Interviewer: The target is the archaeal large ribosomal subunit protein eL31.

Target sequence: MAEERIYTIPLRDVKENVPSSKRAAKAIRYIKKFVAKHMKNENVKLSESVNEKVWERGIKKIPSKVRVRVKTQEDGSVSVEMAE

Starting minibinder: MDPRAEIRELRRELRVVRRAMDRVTGAHARVMERLNREIRAAPDSGELRRAKRRARREFFRMYEALLSIEIAKEARIRELEAELAQ

Here is the predicted structure of the unmutated complex.
């Protein structure tokens, strides 16, 4: 049975500690590492929907949090999609 | 290779990967700034909006691939450090 979890990932540290020109990229990095840590699985694949959400307001205006649906696939990878 | 030497090599490799991530991010920011200027000058251009989406997808593919490498190397370092702590 595929394991599914919902995470609300706060991005406050990225917003407050990262120069604005790098925030969107660092948010992607933070989300991927967050999921890898909490799922204990380094093989994390972020969907395009997550990318689109992080870049929605441009490179400098990332969301304060993202809510994601996380599933372990049959091949052992972990997929990450927007929950909303 | 002994665990300490392997950790030192992995840390060198991580610096390379992180510099590549920074280069890709910087290049993408410049592309986005240019495209945003062009879109302001031609807000009805479907071609420019499609170009912007393509650039975002290409950046995402490159950046996520580099992130996978970074995460794998960081995980290997943690394994080696745990072995040395025993």
């Amino acid at each position: 049975m595929a394991e599914e979890r919902i995470y609300t990932i706060p991005l406050r540290d990225v917003k407050e500690n990262v120069p604005s020109s790098k925030r969107a990229a660092k948010a992607i990095r933070y989300i991927k590492k967050f999921v890898a840590k909490h799922m204990k699985n380094e093989n994390v694949k972020l969907s395009e929907s997550v990318n689109e959400k992080v870049w929605e307001r441009g490179i400098k205006k990332i969301p304060s949090k993202v809510r994601v649906r996380v599933k372990t696939q049959e091949d052992g990878s972990v997929s990450v999609e927007m929950a909303e | 290779m002994d665990p300490r030497a392997e950790i030192r090599e992995l840390r060198r490799e991580l610096r390379v990967v992180r510099r590549a991530m920074d280069r890709v991010t910087g290049a993408h920011a410049r592309v986005m700034e240019r495209l945003n200027r062009e879109i302001r000058a031609a807000p009805d251009s479907g071609e420019l909006r499609r170009a912007k989406r393509r650039a975002r997808r290409e950046f995402f593919r490159m950046y996520e691939a580099l992130l996978s490498i970074e995460i794998a190397k960081e995980a290997r370092i943690r394994e080696l450090e745990a072995e040395l702590a025993q």

Designer: Every structure and outcome here is a computer prediction, untested by experiment.

Interviewer: The first step mutates the binder with R57K and I71T. What happens?

Designer: The design ranks far lower than the start. In the binder's second helix, I71 lies against target K32, K33 and E42, and the smaller threonine keeps only E42. K57 settles against target E48, but binder F60 and E64 lose some of their contacts. Threonine may be too short and polar to cover the lysines' carbon chains.

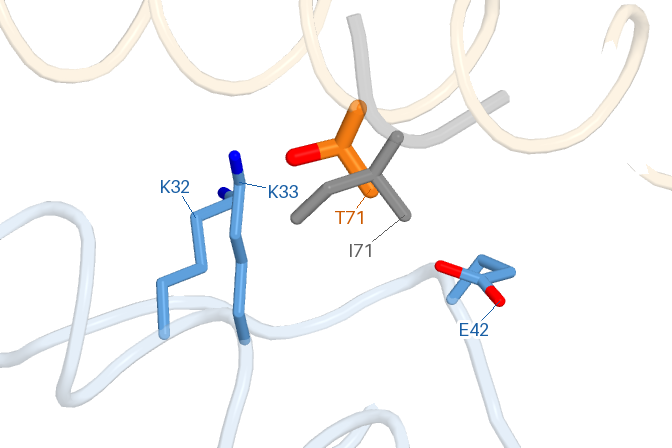
I71T beside target K32, K33 and E42, with the old side chain gray, the new one orange and target residues blue. Only one of the repeated predictions is pictured each time, with dashes for its possible hydrogen bonds; the discussion ignores those that don't recur across predictions.

Interviewer: What about R56L with I71M?

Designer: The predicted effect is negative. L56 rests on target W55 as the arginine does, while M71 keeps both lysines but loses target E42. Binder F60 again leaves target I28. Isoleucine's branched shape may fit best, though neither substitution at 71 comes alone.

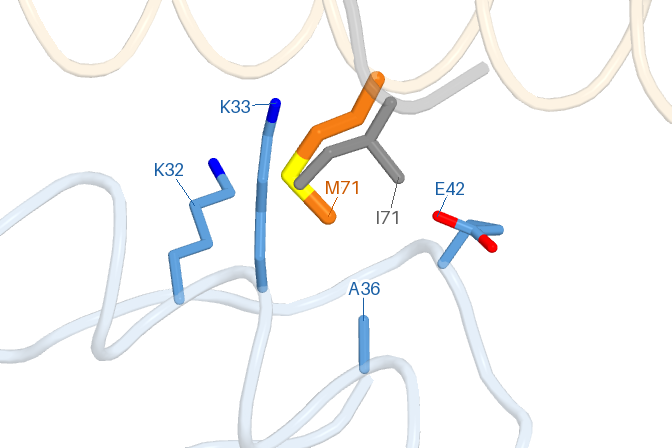
I71M with target K32, K33, A36 and E42.

Interviewer: And G26D, F59W and E64N together?

Designer: The modelled interface improves, and this becomes the current lead. D26, in the first helix, adds a salt bridge to target K22. The larger ring of W59 keeps target W55 and also reaches A25 and I28. N64 gives up the glutamate's salt bridge with target K32 and its contacts with K45 and L46, hydrogen bonding to K32 instead. Any of the three could be responsible.

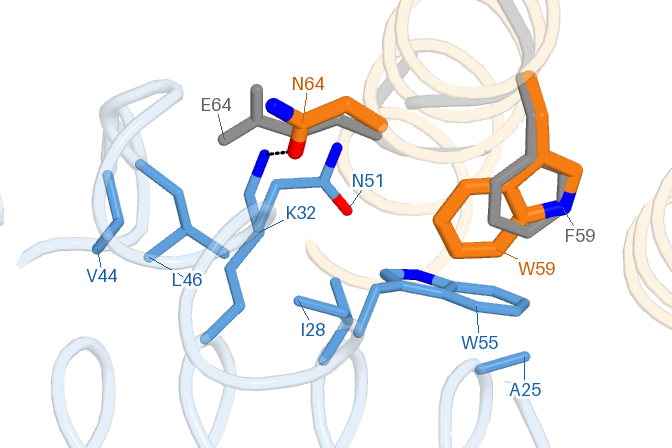
E64N and F59W among target A25, I28, K32, V44, L46, N51 and W55.

Interviewer: How do F60V and R78Y compare with that lead?

Designer: They rank much lower. Binder F60 spans target I28, L46, S47, E48 and N51, whereas valine reaches only N51. Y78 loses the arginine's salt bridge to target E42, so both packing and charge pairing suffer.

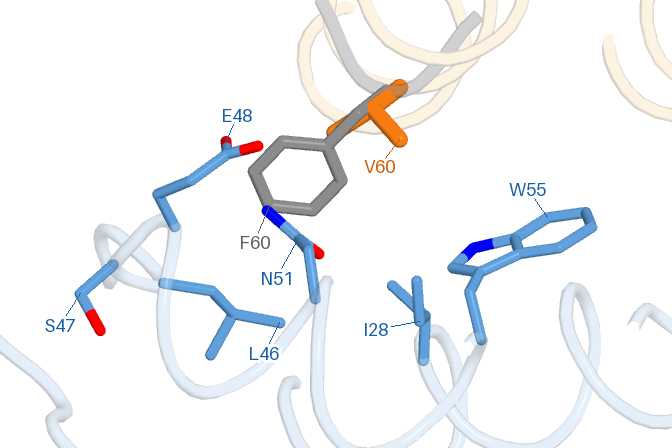
F60V facing target I28, L46, S47, E48, N51 and W55.

Interviewer: Next come R18S, R56Y and F60L.

Designer: The interface deteriorates sharply. S18 removes a positive charge near target R29, and Y56 adds contact with target E52, but leucine at 60, like valine, touches only N51. That patch seems to need a broad ring.

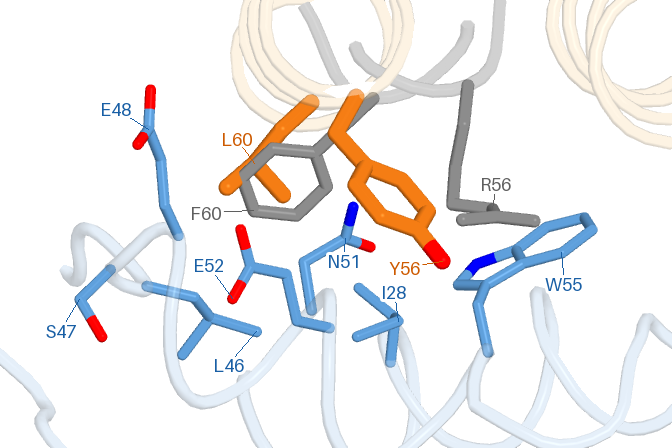
F60L and R56Y near target I28, L46, S47, E48, N51, E52 and W55.

Interviewer: What do A29P, Y63R and E74Q do?

Designer: Their predicted effect is strongly negative, and the model cannot place the binder with confidence. With no new contacts to read, I can only infer causes. Proline may disrupt the first helix, arginine replaces a ring lying on target A25, I28 and R29, and glutamine removes the charge that pairs with target K33.

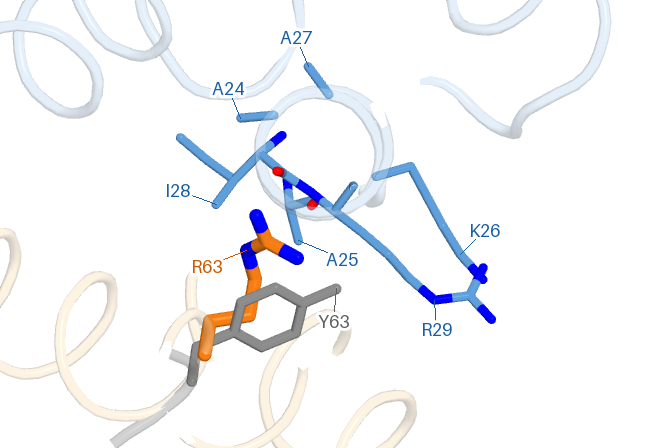
Y63R overlaid on the earlier design's pose, with target residues A24 through R29.

Interviewer: And L67Q with A75I?

Designer: That pair ranks far below the current lead. Binder L67 nestles against target I28, R29 and K32. Glutamine hydrogen bonds to the R29 backbone but loses I28, while I75 touches target E42 just as alanine does. A polar group is probably a poor exchange for that hydrophobic contact.

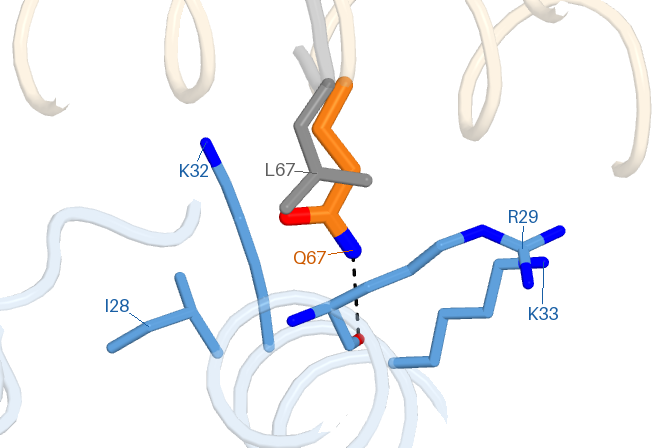
L67Q beside target I28, R29, K32 and K33.

Interviewer: What follows from A29I and R56N?

Designer: The design ranks higher, and both mutations are carried forward. Binder A29 only grazes target I59, while isoleucine packs against it, plausibly extending the hydrophobic interface. N56 still lies on target W55, so a long, charged side chain appears unnecessary there.

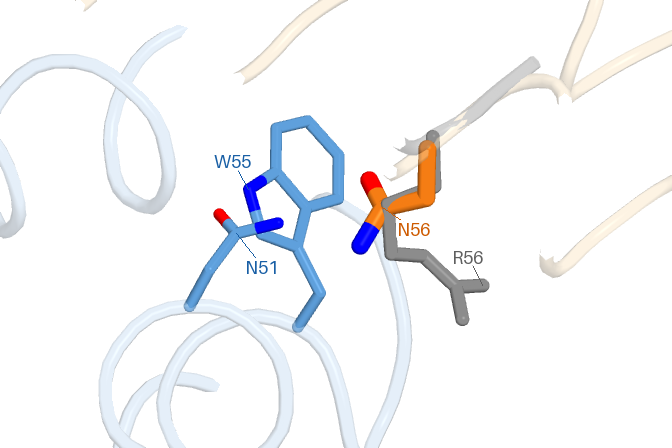
R56N with target N51 and W55.

Interviewer: The next step is Y63F with N64D.

Designer: The predicted effect is positive, making this the current lead. F63 loses the tyrosine's hydrogen bond to the backbone of target A25 but stays on A25, I28 and R29, so the ring seems to matter more than the hydroxyl. D64 replaces hydrogen bonding to target K32 with a salt bridge. Elsewhere, binder M21 now meets target R29, and binder I29 reaches target W55.

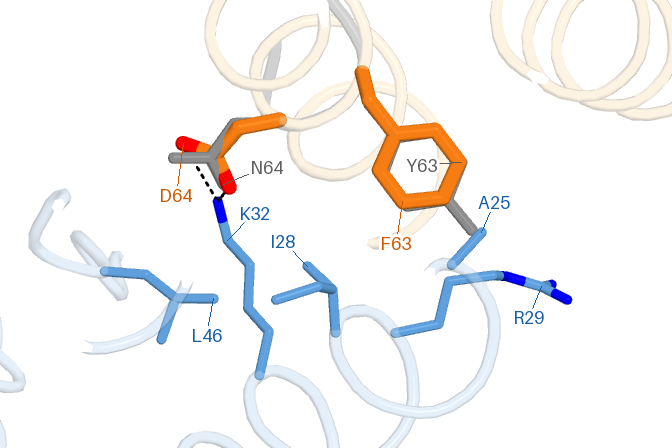
Y63F and N64D against target A25, I28, R29, K32 and L46.

Interviewer: How about I29F and L67Y?

Designer: The modelled interface deteriorates badly. F29 keeps target I59 but trades W55 for S20 and S21. Y67 loses target I28, and binder S68 loses its hydrogen bond to target K32. The rings may fit these spots less well than the aliphatic side chains.

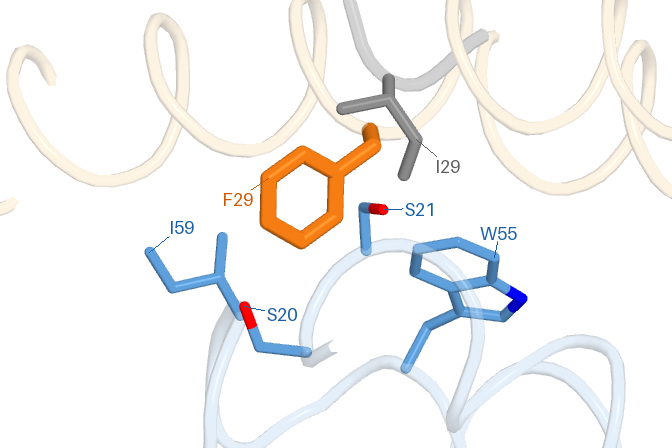
I29F among target S20, S21, W55 and I59.

Interviewer: And N36Y, N56K and L67R?

Designer: They rank far lower, with no reliable binding arrangement predicted. In the lead, binder N36 hardly reaches target I59 and N56 rests on target W55. Arginine at 67 would bring positive charge beside target R29 and K32, a plausible problem, but the three effects cannot be separated.

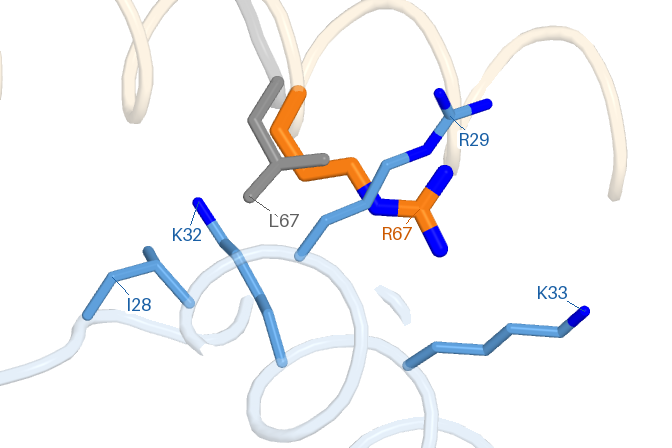
L67R with target I28, R29, K32 and K33.

Interviewer: What about M32W with R57A?

Designer: The ranking is essentially unchanged, so the lead stays. W32 keeps the methionine's contacts with target W55 and I59 and adds G58, while A57 largely lets go of target E48. Gains and losses may cancel, or both positions may be tolerant.

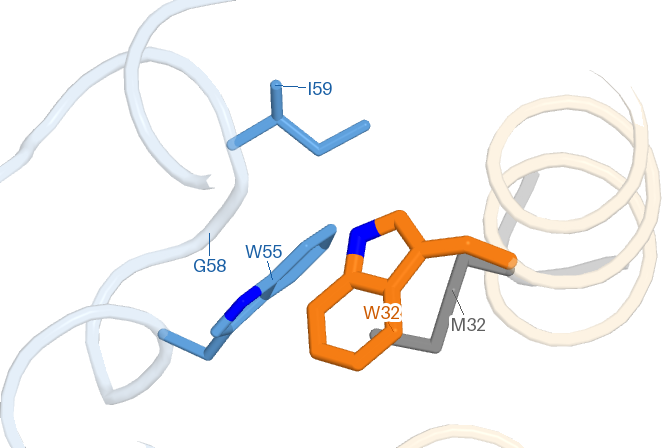
M32W beside target W55, G58 and I59.

Interviewer: Now H28F, R57K and F63S.

Designer: The predicted effect is negative. F28 sits on target W55 like the histidine, and K57 gains a salt bridge to target E48. Serine at 63, however, has no lasting contact, and binder L67 slips off target I28. The missing ring is the likeliest cost.

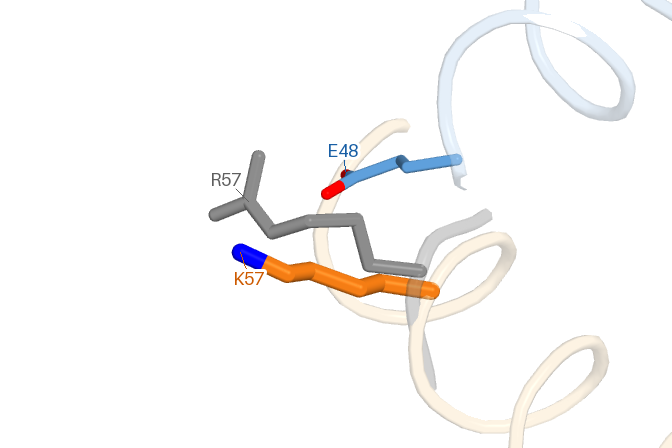
R57K next to target E48.

Interviewer: How do F63L and E70Y fare?

Designer: Lower than the current lead. L63 holds target A25 and I28 but not R29. Y70 gives up the glutamate's salt bridges to target R29 and K33 and finds no stable partner. Both mutations thus withdraw from that arginine.

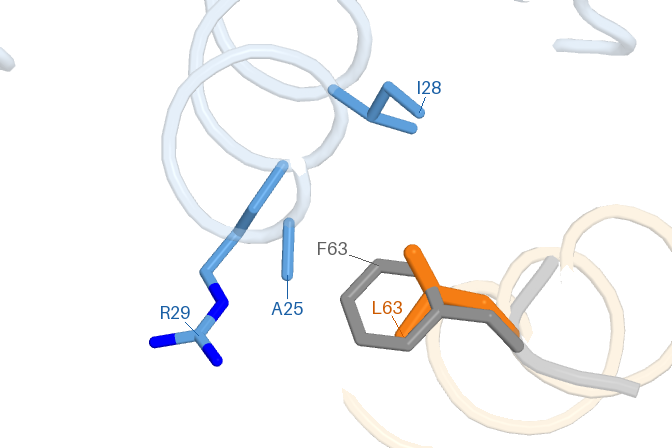
F63L with target A25 and I28 and neighboring R29.

Interviewer: And E33D with E74T?

Designer: The interface deteriorates. Either acid at binder position 33 only brushes target I59. T74 loses the salt bridge to target K33, and the one between binder R78 and target E42 also disappears, so weaker charge pairing is the probable cause.

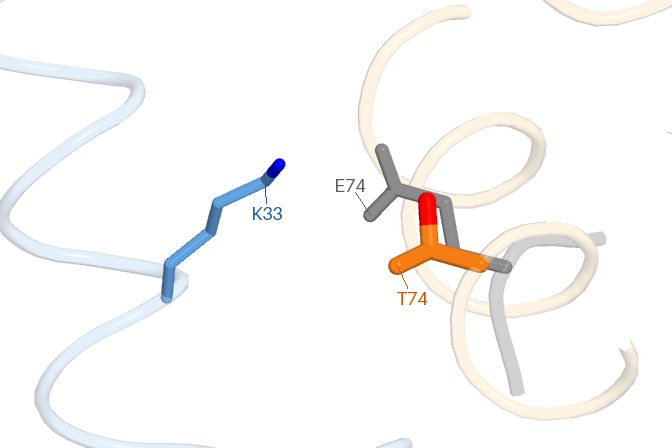
E74T near target K33.

Interviewer: What happens with F63V and S68A?

Designer: The predicted effect is strongly negative. Valine fails to hold the target patch that F63 covers, and binder L67 again loses target I28. Alanine also lacks the hydroxyl through which S68 hydrogen bonds to target K32. Both losses may contribute.

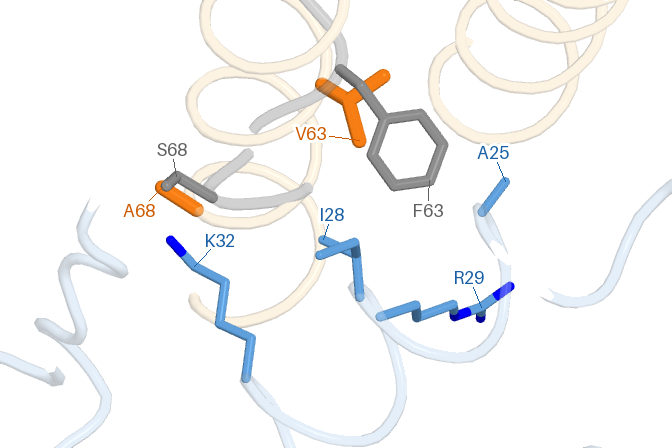
F63V and S68A facing target A25, I28, R29 and K32.

Interviewer: And W59T with S68Q?

Designer: The design falls far down the ranking. Q68 keeps the hydrogen bond to target K32 and adds one to the backbone of E42. But T59 loses the tryptophan's packing on target A25 and W55, which probably outweighs that gain.

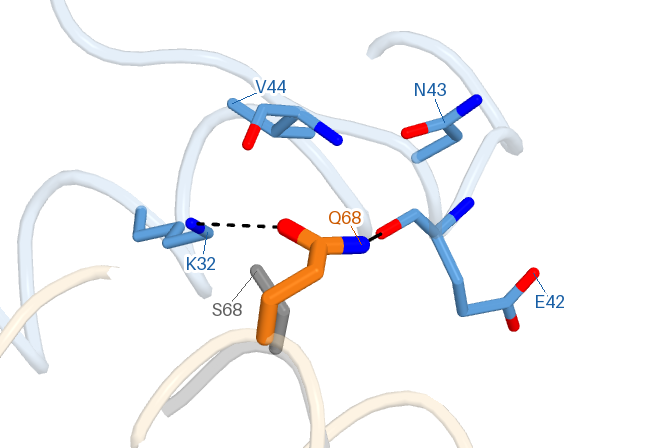
S68Q with target K32, E42, N43 and V44.

Interviewer: What about D64N and E70V?

Designer: They rank lower. N64 falls back from a salt bridge to a hydrogen bond with target K32, and V70 loses the pairing with target R29 and K33. This basic surface appears to prefer acids, although the two mutations are not separated.

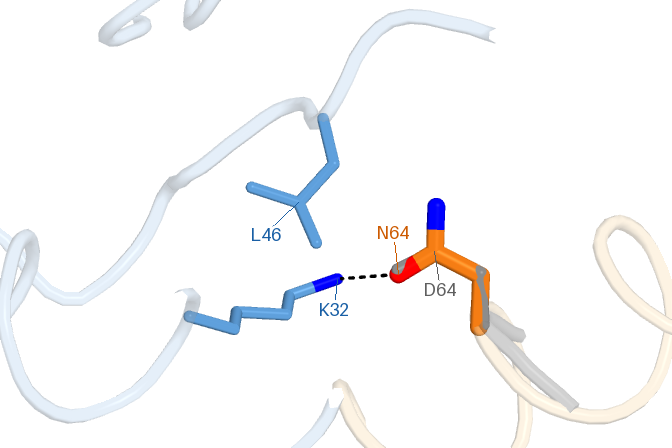
D64N beside target K32 and L46.

Interviewer: Which design is best overall?

Designer: The lead reached with Y63F and N64D. It ranks far above the start, has a confidently predicted interface, and differs by G26D, A29I, R56N, F59W, Y63F and E64D.

Final sequence: MDPRAEIRELRRELRVVRRAMDRVTDAHIRVMERLNREIRAAPDSGELRRAKRRANREWFRMFDALLSIEIAKEARIRELEAELAQ

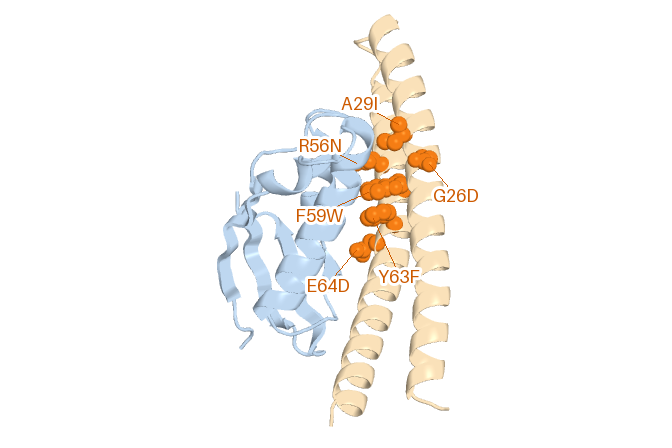
The final complex, with the target pale blue, the binder pale orange and side chains that differ from the start as orange spheres.

Interviewer: So what does this target want from a binder?

Designer: The predictions favor an aromatic core on the binder's second helix: W59 on target A25 and W55, F60 on target L46, S47, E48 and N51, and F63 on target A25, I28 and R29. Branched hydrophobic side chains complete it, with L67 and I71 along the target's basic helix and I29 on target W55 and I59.

Around that core they favor complementary charges. Binder D26 pairs with target K22, D64 with K32, E70 with R29 and K33, E74 with K33, and R78 with E42, while binder S68 hydrogen bonds to target K32.

They disfavor shrinking the core rings, replacing L67 with a polar, charged or aromatic residue, and neutralizing the acids at 70 and 74. Since every step combines mutations, these preferences are inferences, firmest where they recur, at binder positions 60, 63 and 67.